# Mutating a nanobody against a bacterial Hpt domain-containing protein

The target is a bacterial Hpt domain-containing protein: MIPQNQPGPLRISIDPDLRDLIPGFLQNRRLDIQALQEAVVVGNFDTIRTVGHRMRGDGGGYGFHMISEIGHALETAALQKNSQEITVRVQELTTYLGRIEVVYE

The starting nanobody, numbered sequentially along its chain: QVQLQESGGGLVQAGGSLRLSCAASGNIDDDDDYGWYRQAPGKEREFVAAILSGDITYYADSVKGRFTISRDNAKNTVYLQMNSLKPEDTAVYYCASVGRRYWGQGTQVTVSS

Folding the sequences together gives this model.
Amino acid sequence: MIPQNQPGPLRISIDPDLRDLIPGFLQNRRLDIQALQEAVVVGNFDTIRTVGHRMRGDGGGYGFHMISEIGHALETAALQKNSQEITVRVQELTTYLGRIEVVYE
Amino acid sequence: QVQLQESGGGLVQAGGSLRLSCAASGNIDDDDDYGWYRQAPGKEREFVAAILSGDITYYADSVKGRFTISRDNAKNTVYLQMNSLKPEDTAVYYCASVGRRYWGQGTQVTVSS
């Protein structure tokens, strides 16, 4: 067997005090993806800004730095009504959630 | 920033009930995830229950079926209804704004045999 060019999972170290909440937190991010995809289709930039703002705060609080950065980018793109950037960031969030491996230390 | 004010602790006989309240104020629009933790003397703080966006709830195995977390968004208050209390539930109970990592000052619950 020869390992190929498969990227490994993204290991994210999270406060053990949050262990029991992480599945719910991540599920809410998946619901956010659905809400963002619907909002961008209809041009509801207020919803995108609000979701992005919440992701920015909650991402940071739970220790998911990348989620916080994506939330900030979504908020900024919504203020600029930049649907292309919003679509890119939604795909980035989708990819990120599929790659993470949470460890508790 | 968010301020959390706990109430409802006290002394109760085993088998009894208590309802804890946690009133949230300040910049509450930034965080919608709240939880309860507890710490008994000489023990590490442990998770009890949480209520997240969409009213999704989680419970520690030790309290499932006995404790219920809920909230009243009109009052910005989170509740922990504690039934069938045991001496092992004796602890200081802390309300937390999970996403912002703010903690209340704690309320003492003492369950006597």
């Amino acid at each position: 067997m020869i390992p190929q060019n498969q990227p490994g999972p993204l290991r994210i170290s999270i406060d053990p005090d949050l262990r029991d909440l992480i599945p719910g937190f991540l599920q809410n991010r998946r619901l956010d993806i659905q809400a963002l995809q619907e909002a961008v289709v209809v041009g509801n930039f207020d919803t995108i800004r609000t979701v992005g703002h919440r992701m920015r705060g909650d991402g940071g609080g739970y220790g998911f730095h990348m989620i916080s950065e994506i939330g900030h980018a979504l908020e900024t793109a919504a203020l600029q009504k930049n649907s292309q950037e919003i679509t890119v960031r939604v795909q980035e969030l989708t990819t990120y959630l599929g790659r993470i491996e949470v460890v508790y230390e | 920033q968010v301020q959390l004010q706990e109430s409802g602790g006290g002394l109760v006989q085993a088998g009894g009930s208590l309802r804890l309240s946690c009133a949230a104020s300040g910049n509450i629009d930034d965080d919608d995830d709240y939880g309860w933790y507890r710490q008994a003397p000489g023990k590490e703080r442990e998770f009890v229950a949480a209520i997240l966006s969409g009213d999704i709830t989680y419970y520690a195995d030790s309290v499932k079926g006995r404790f219920t977390i809920s909230r009243d968004n009109a009052k910005n208050t989170v509740y922990l209804q504690m039934n069938s209390l045991k001496p092992e539930d004796t602890a200081v109970y802390y309300c937390a704004s999970v996403g912002r990592r703010y903690w209340g000052q704690g309320t003492q619950v003492t369950v006597s045999s």

Every structure and binding outcome here comes from computation, and nothing has been measured.

## Glycine 54 to tyrosine

The first variant changes glycine 54 to tyrosine in the nanobody's CDR2, where the glycine makes no steady contact with the target. The predicted effect is strongly positive, and this variant becomes the template, the design on which further mutations are made.

Tyr54 packs against the target's Asn28 and Leu31 and hydrogen bonds to its Asp32. The ring probably covers unused helix surface, while the hydroxyl suits the carboxylate beside it.

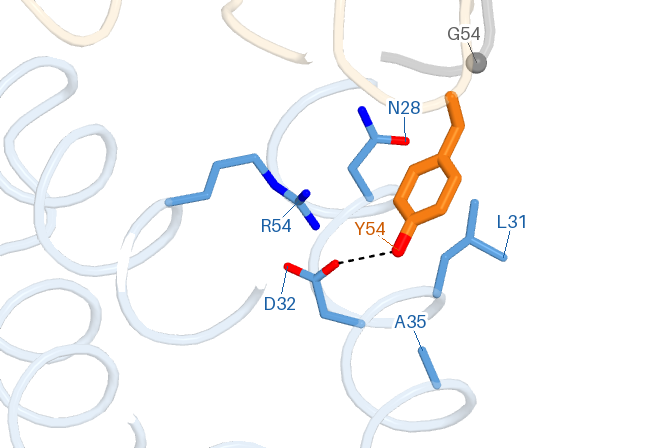
Glycine 54 to tyrosine near target Asn28, Leu31 and Asp32, with the old side chain gray, the new one orange and target residues blue. Each close-up shows one of several predicted models, with close polar atoms joined by dashes; only those that persist from model to model count as bonds in the text.

## Isoleucine 56 to glutamate

Also in CDR2, Ile56 only grazes the target's Asn28 and Leu31. Changing isoleucine 56 to glutamate leaves predicted binding about the same, so the template stays.

Glu56 grazes the same residues, and the binder's Tyr58 loses a hydrogen bond to the backbone of target Gly24. Neither side chain seems to contribute much here.

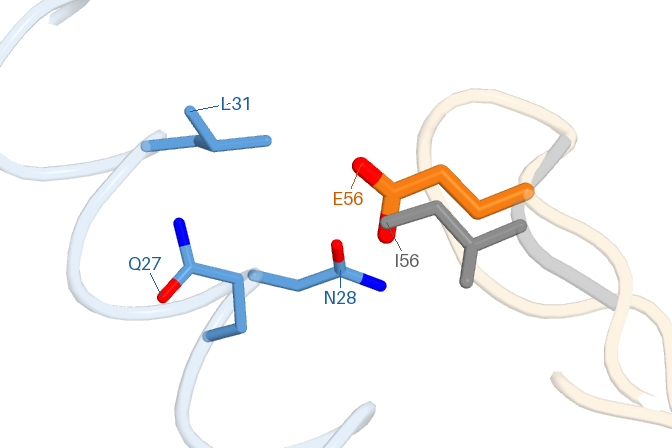
Isoleucine 56 to glutamate beside target Gln27, Asn28 and Leu31.

## Tyrosine 54 to asparagine, isoleucine 56 to phenylalanine

This variant pairs tyrosine 54 to asparagine with isoleucine 56 to phenylalanine, replacing both the ring on target Asn28 and Leu31 and its lightly engaged neighbor. It scores far below the template.

No reliable pose emerges. Asparagine may be too small to stand in for tyrosine, but the two mutations cannot be judged separately.

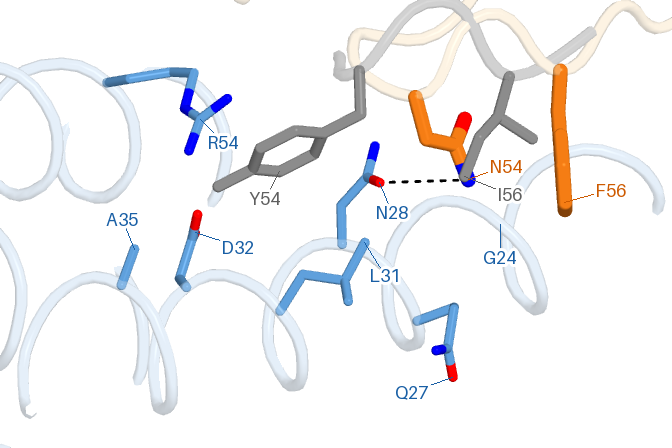
Tyrosine 54 to asparagine and isoleucine 56 to phenylalanine, with target Gly24, Asn28, Leu31 and Asp32.

## Tyrosine 54 to lysine, isoleucine 56 to valine

Tyrosine 54 to lysine puts a positive charge where the hydrogen bond to target Asp32 was, and isoleucine 56 to valine trims the side chain grazing Asn28 and Leu31. The modelled interaction gets much weaker.

Lys54 forms a salt bridge with that aspartate and packs on Leu31, but no longer on Asn28, and it lies near the target's positive Arg54. Val56 has no steady contact. Repulsion and lost packing may together outweigh the salt bridge.

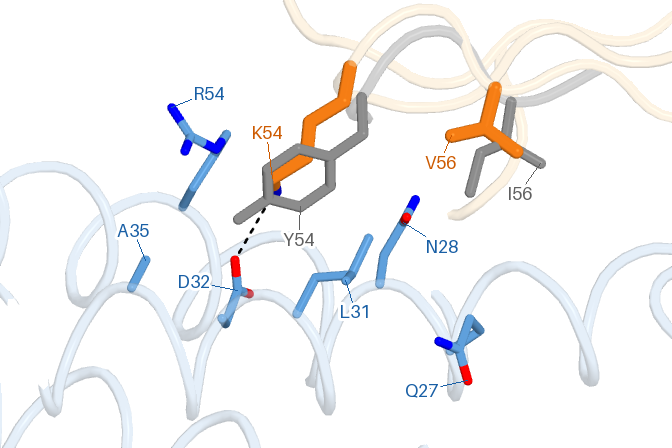
Tyrosine 54 to lysine and isoleucine 56 to valine, with target Asn28, Leu31, Asp32 and Arg54.

## Aspartate 31 to asparagine, leucine 52 to glycine

In the template, Asp31 of CDR1 forms a salt bridge with target Arg54, and Leu52 of CDR2 packs on target Gly24. Together, aspartate 31 to asparagine and leucine 52 to glycine are predicted to impair binding.

Asn31 only brushes the target's Arg54 and Asp58, and Gly52 hardly reaches its Asn28. The binder also loses contacts from Arg45 to Asp17, Ala50 to Leu21 and Ser53 to Asn28. Removing either the charge or the hydrophobic bulk could be responsible.

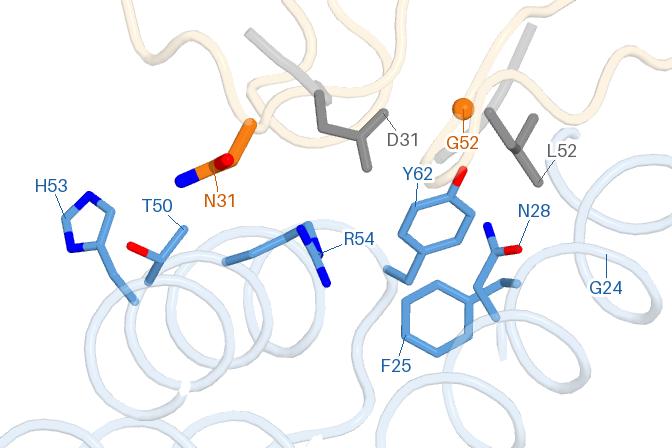
Leucine 52 to glycine and aspartate 31 to asparagine, with target Gly24, Asn28 and Arg54.

## Tyrosine 54 to glutamate

Tyrosine 54 to glutamate, on its own, replaces the side chain touching target Asn28, Leu31 and Asp32. The predicted effect is strongly negative.

The complex cannot be modelled with confidence. A likely cause is that glutamate gives up the ring and brings a negative charge toward the target's aspartate.

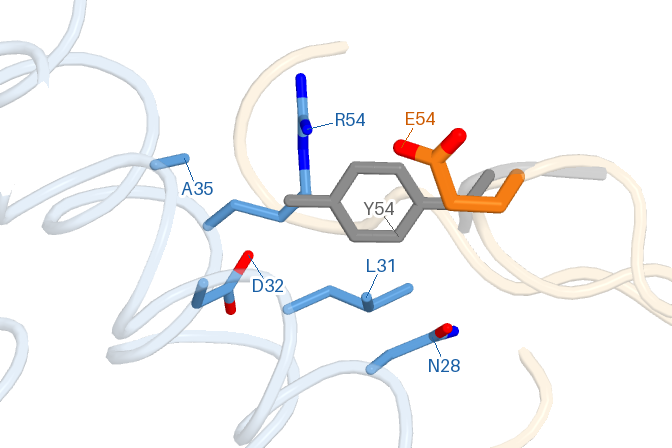
Tyrosine 54 to glutamate near target Asn28, Leu31 and Asp32.

## Tyrosine 54 to tryptophan

Tyrosine 54 to tryptophan offers a larger ring to the same three target residues. This variant scores below the template, though less drastically than the glutamate variant.

Trp54 keeps the packing and the hydrogen bond to target Asp32, and also reaches Ala35. However, the binder's Tyr58 loses its bond to the target's Gly24 backbone. That bond also disappeared with Glu56 at no evident cost, so the contacts do not fully explain the result.

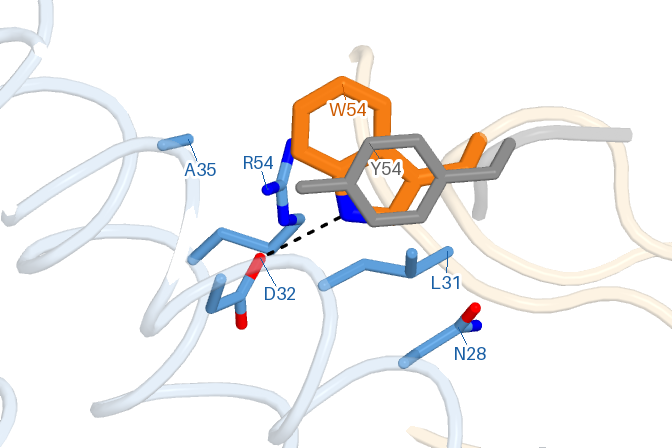
Tyrosine 54 to tryptophan near target Asn28, Leu31, Asp32 and Ala35.

## Tyrosine 54 to phenylalanine

Tyrosine 54 to phenylalanine keeps the ring that lies on target Asn28 and Leu31 and removes the hydroxyl facing Asp32. The mutation is predicted to impair binding severely.

No dependable pose is found. Tyrosine and tryptophan can both donate a hydrogen bond and phenylalanine cannot, which suggests that this site needs a donor as well as a ring.

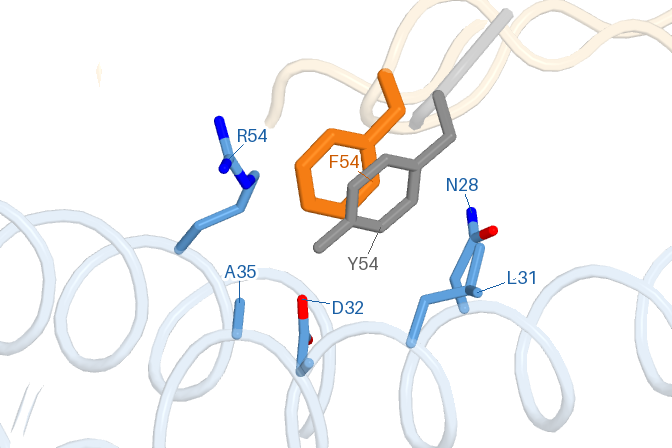
Tyrosine 54 to phenylalanine near target Asn28, Leu31 and Asp32.

## Isoleucine 56 to tryptophan, glycine 99 to proline

Isoleucine 56 to tryptophan comes with glycine 99 to proline in CDR3. Ile56 skims target Asn28 and Leu31, while Gly99 skims target Gly57, Asp58, Gly61 and Tyr62. The modelled interaction gets much stronger, and both mutations enter the template.

Trp56 packs on the target's Leu21 and Gly24, and Pro99 on its Leu18, Gly61 and Tyr62. The binder's Tyr58 now rests on target Asp20, and its Asp32 is no longer close to the like-charged target Asp58, although Tyr37 loses a hydrogen bond and Asp33 some packing. Target glycines leave room for rings to approach the helices closely, and proline may also stiffen CDR3. This variant alone cannot divide the credit.

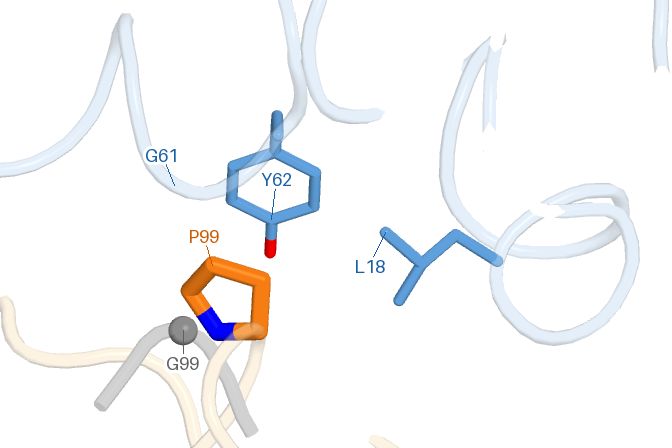
Glycine 99 to proline near target Leu18, Gly61 and Tyr62, with the earlier binder laid onto the variant's pose.

## Aspartate 33 to lysine, tyrosine 54 to arginine

Asp33 in CDR1 hydrogen bonds to target Tyr62 but sits near the like-charged target Asp58, and Tyr54 still bonds to target Asp32. With aspartate 33 to lysine and tyrosine 54 to arginine, the variant scores far below the template.

Although each positive charge might have paired with a target aspartate, the pose is uncertain. Losing either existing hydrogen bond, or the tyrosine ring, could account for this.

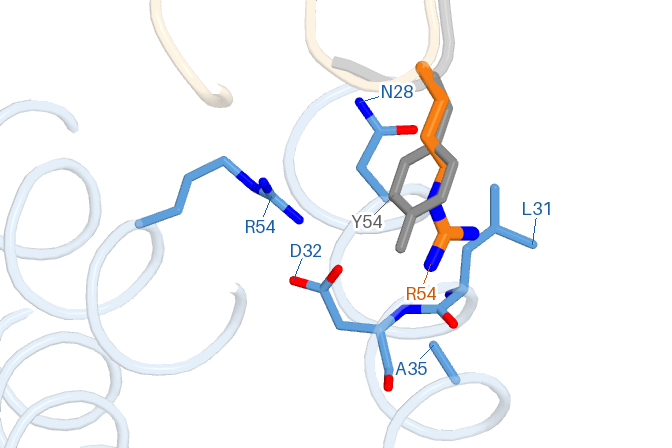
Tyrosine 54 to arginine, laid onto the template's pose, near target Asn28, Leu31, Asp32 and Arg54.

## Serine 53 to proline

Ser53 in CDR2 hydrogen bonds to target Asn28 through both backbone and side chain. For serine 53 to proline, the predicted effect is sharply negative.

The prediction settles on no trustworthy pose. Proline has neither a backbone NH nor a hydroxyl, so it probably forfeits these bonds and may distort the loop carrying Tyr54.

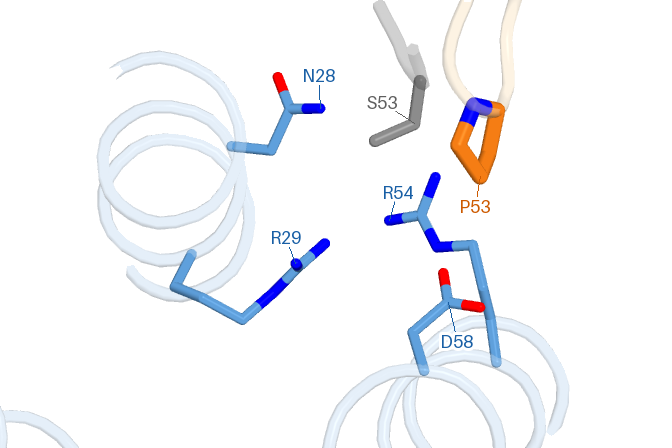
Serine 53 to proline near target Asn28 and Arg29.

## Aspartate 33 to arginine

Aspartate 33 to arginine reverses the charge near target Asp58 and replaces the hydrogen-bond partner of target Tyr62, this time with Tyr54 intact. It is predicted to impair binding greatly.

Again the binder cannot be placed confidently. Arginine may be too long for the space, or unable to accept the bond from Tyr62. A nearby like charge is not necessarily a flaw that charge reversal will fix.

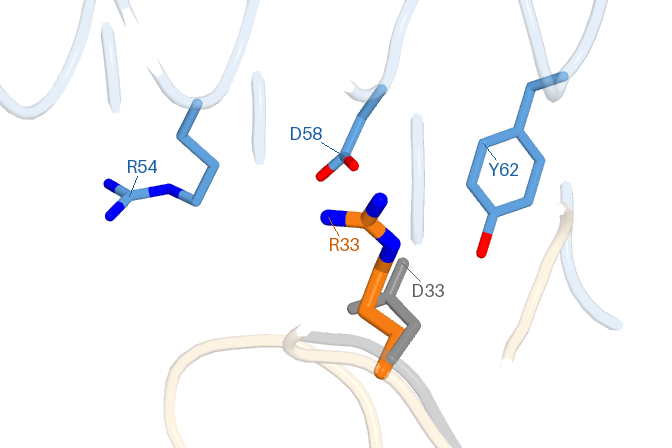
Aspartate 33 to arginine, laid onto the template's pose, near target Arg54, Asp58 and Tyr62.

## Aspartate 29 to glutamate

Aspartate 29 to glutamate lengthens a CDR1 side chain that makes only glancing contact with target His53. The variant scores above the template and replaces it.

Glu29 touches the histidine just as lightly, while the binder's Ser53 gains a hydrogen bond to target Arg29. The benefit may be indirect, since the mutated residue's own contacts do not explain it.

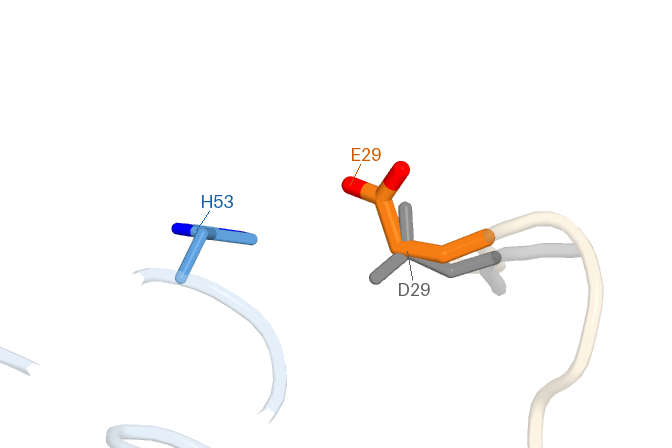
Aspartate 29 to glutamate beside target His53.

## Tryptophan 56 to isoleucine

Tryptophan 56 to isoleucine restores the original residue in place of the ring on target Leu21 and Gly24, keeping Pro99 and Glu29. The modelled interaction becomes far weaker.

Ile56 merely brushes target Asn28. The binder's Ala50, Ser53 and Tyr58 lose contacts with Leu21, Arg29 and Asp20, respectively, and gains elsewhere, including a salt bridge from binder Asp31 to target Arg54, do not compensate. This isolates Trp56 as important, probably because it reaches a patch that isoleucine misses. Pro99's separate contribution remains unknown.

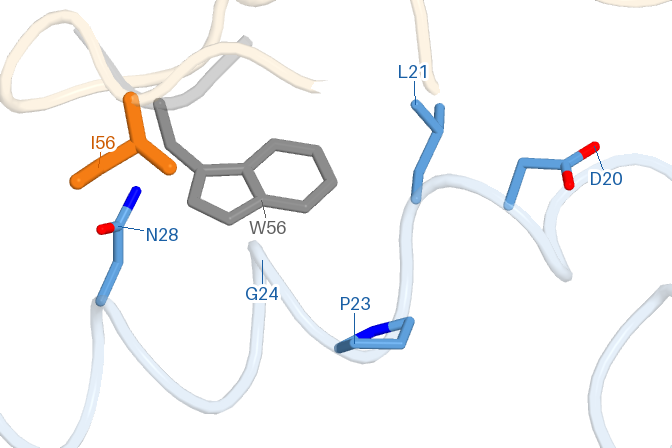
Tryptophan 56 to isoleucine near target Leu21, Gly24 and Asn28.

## Glutamate 29 to tyrosine, tyrosine 54 to aspartate

Glutamate 29 to tyrosine alters the light contact with target His53, and tyrosine 54 to aspartate alters the contact with target Asn28, Leu31 and Asp32. Their joint predicted effect is strongly negative.

No convincing pose results. Asp54 plausibly shares the problems of Glu54, a missing ring and an opposing negative charge on the target, so little can be concluded about Tyr29.

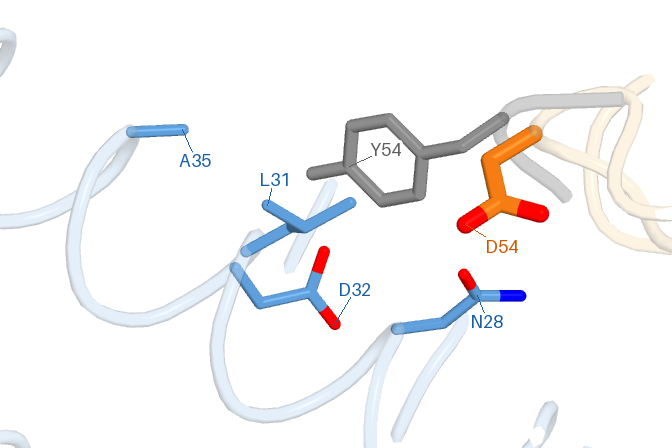
Tyrosine 54 to aspartate, laid onto the template's pose, near target Asn28, Leu31 and Asp32.

## Leucine 52 to aspartate

Leucine 52 to aspartate puts a charge in place of the side chain packed on target Gly24. The variant scores far below the template.

The pose shifts, and Asp52 hydrogen bonds to target Asn28 while the binder's Ser53 loses its bonds to Asn28 and Arg29. Binder Asp31 also comes near the like-charged target Asp58. Leucine's nonpolar bulk probably helps seat CDR2, consistent with the earlier Gly52 variant.

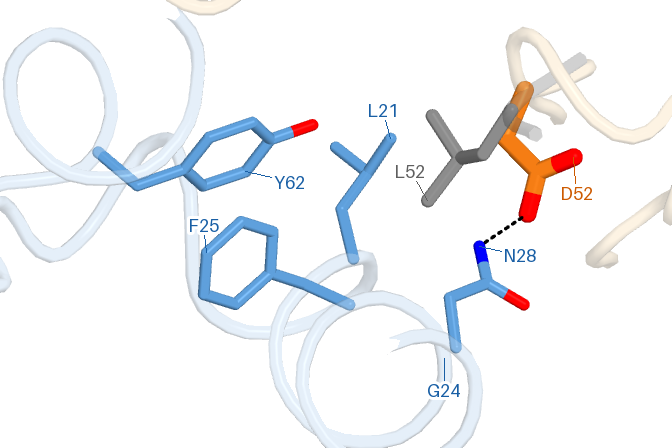
Leucine 52 to aspartate near target Leu21, Gly24 and Asn28.

## What the predictions favor

The best design carries Glu29, Tyr54, Trp56 and Pro99. It scores far above the starting nanobody, with a confidently predicted interface.

Its sequence is: QVQLQESGGGLVQAGGSLRLSCAASGNIEDDDDYGWYRQAPGKEREFVAAILSYDWTYYADSVKGRFTISRDNAKNTVYLQMNSLKPEDTAVYYCASVPRRYWGQGTQVTVSS

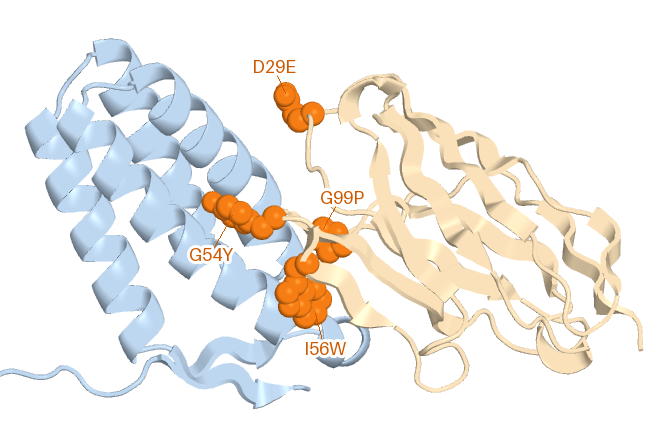
The final complex, with the target pale blue, the binder pale orange and the side chains that differ from the start as orange spheres.

The predictions favor a CDR2 fitted closely along the target helix running from Leu21 to Asp32. On the binder, position 54 prefers a ring with a hydrogen-bond donor for the target's Asn28, Leu31 and Asp32, with tyrosine ahead of tryptophan. Position 56 prefers tryptophan over target Leu21 and Gly24. Leu52 supplies nonpolar packing on that glycine, and Ser53 supplies hydrogen bonds to target Asn28 and Arg29.

Around this core, the binder's Pro99 packs on target Leu18, Gly61 and Tyr62, and its Asp33 bonds to the same tyrosine. Glutamate is favored over aspartate at binder position 29. The binder's Phe47 and Ala50 on target Leu21, Tyr58 on Asp20 and Arg101 paired with Asp17 complete the modelled interface, though none of these four is mutated here.

The predictions argue against charged residues or phenylalanine at binder position 54, aspartate at 52, proline at 53, a return to isoleucine at 56 and arginine at 33. Although the target surface is rich in aspartates, it appears to reward close packing and well-placed hydrogen bonds more than added positive charge.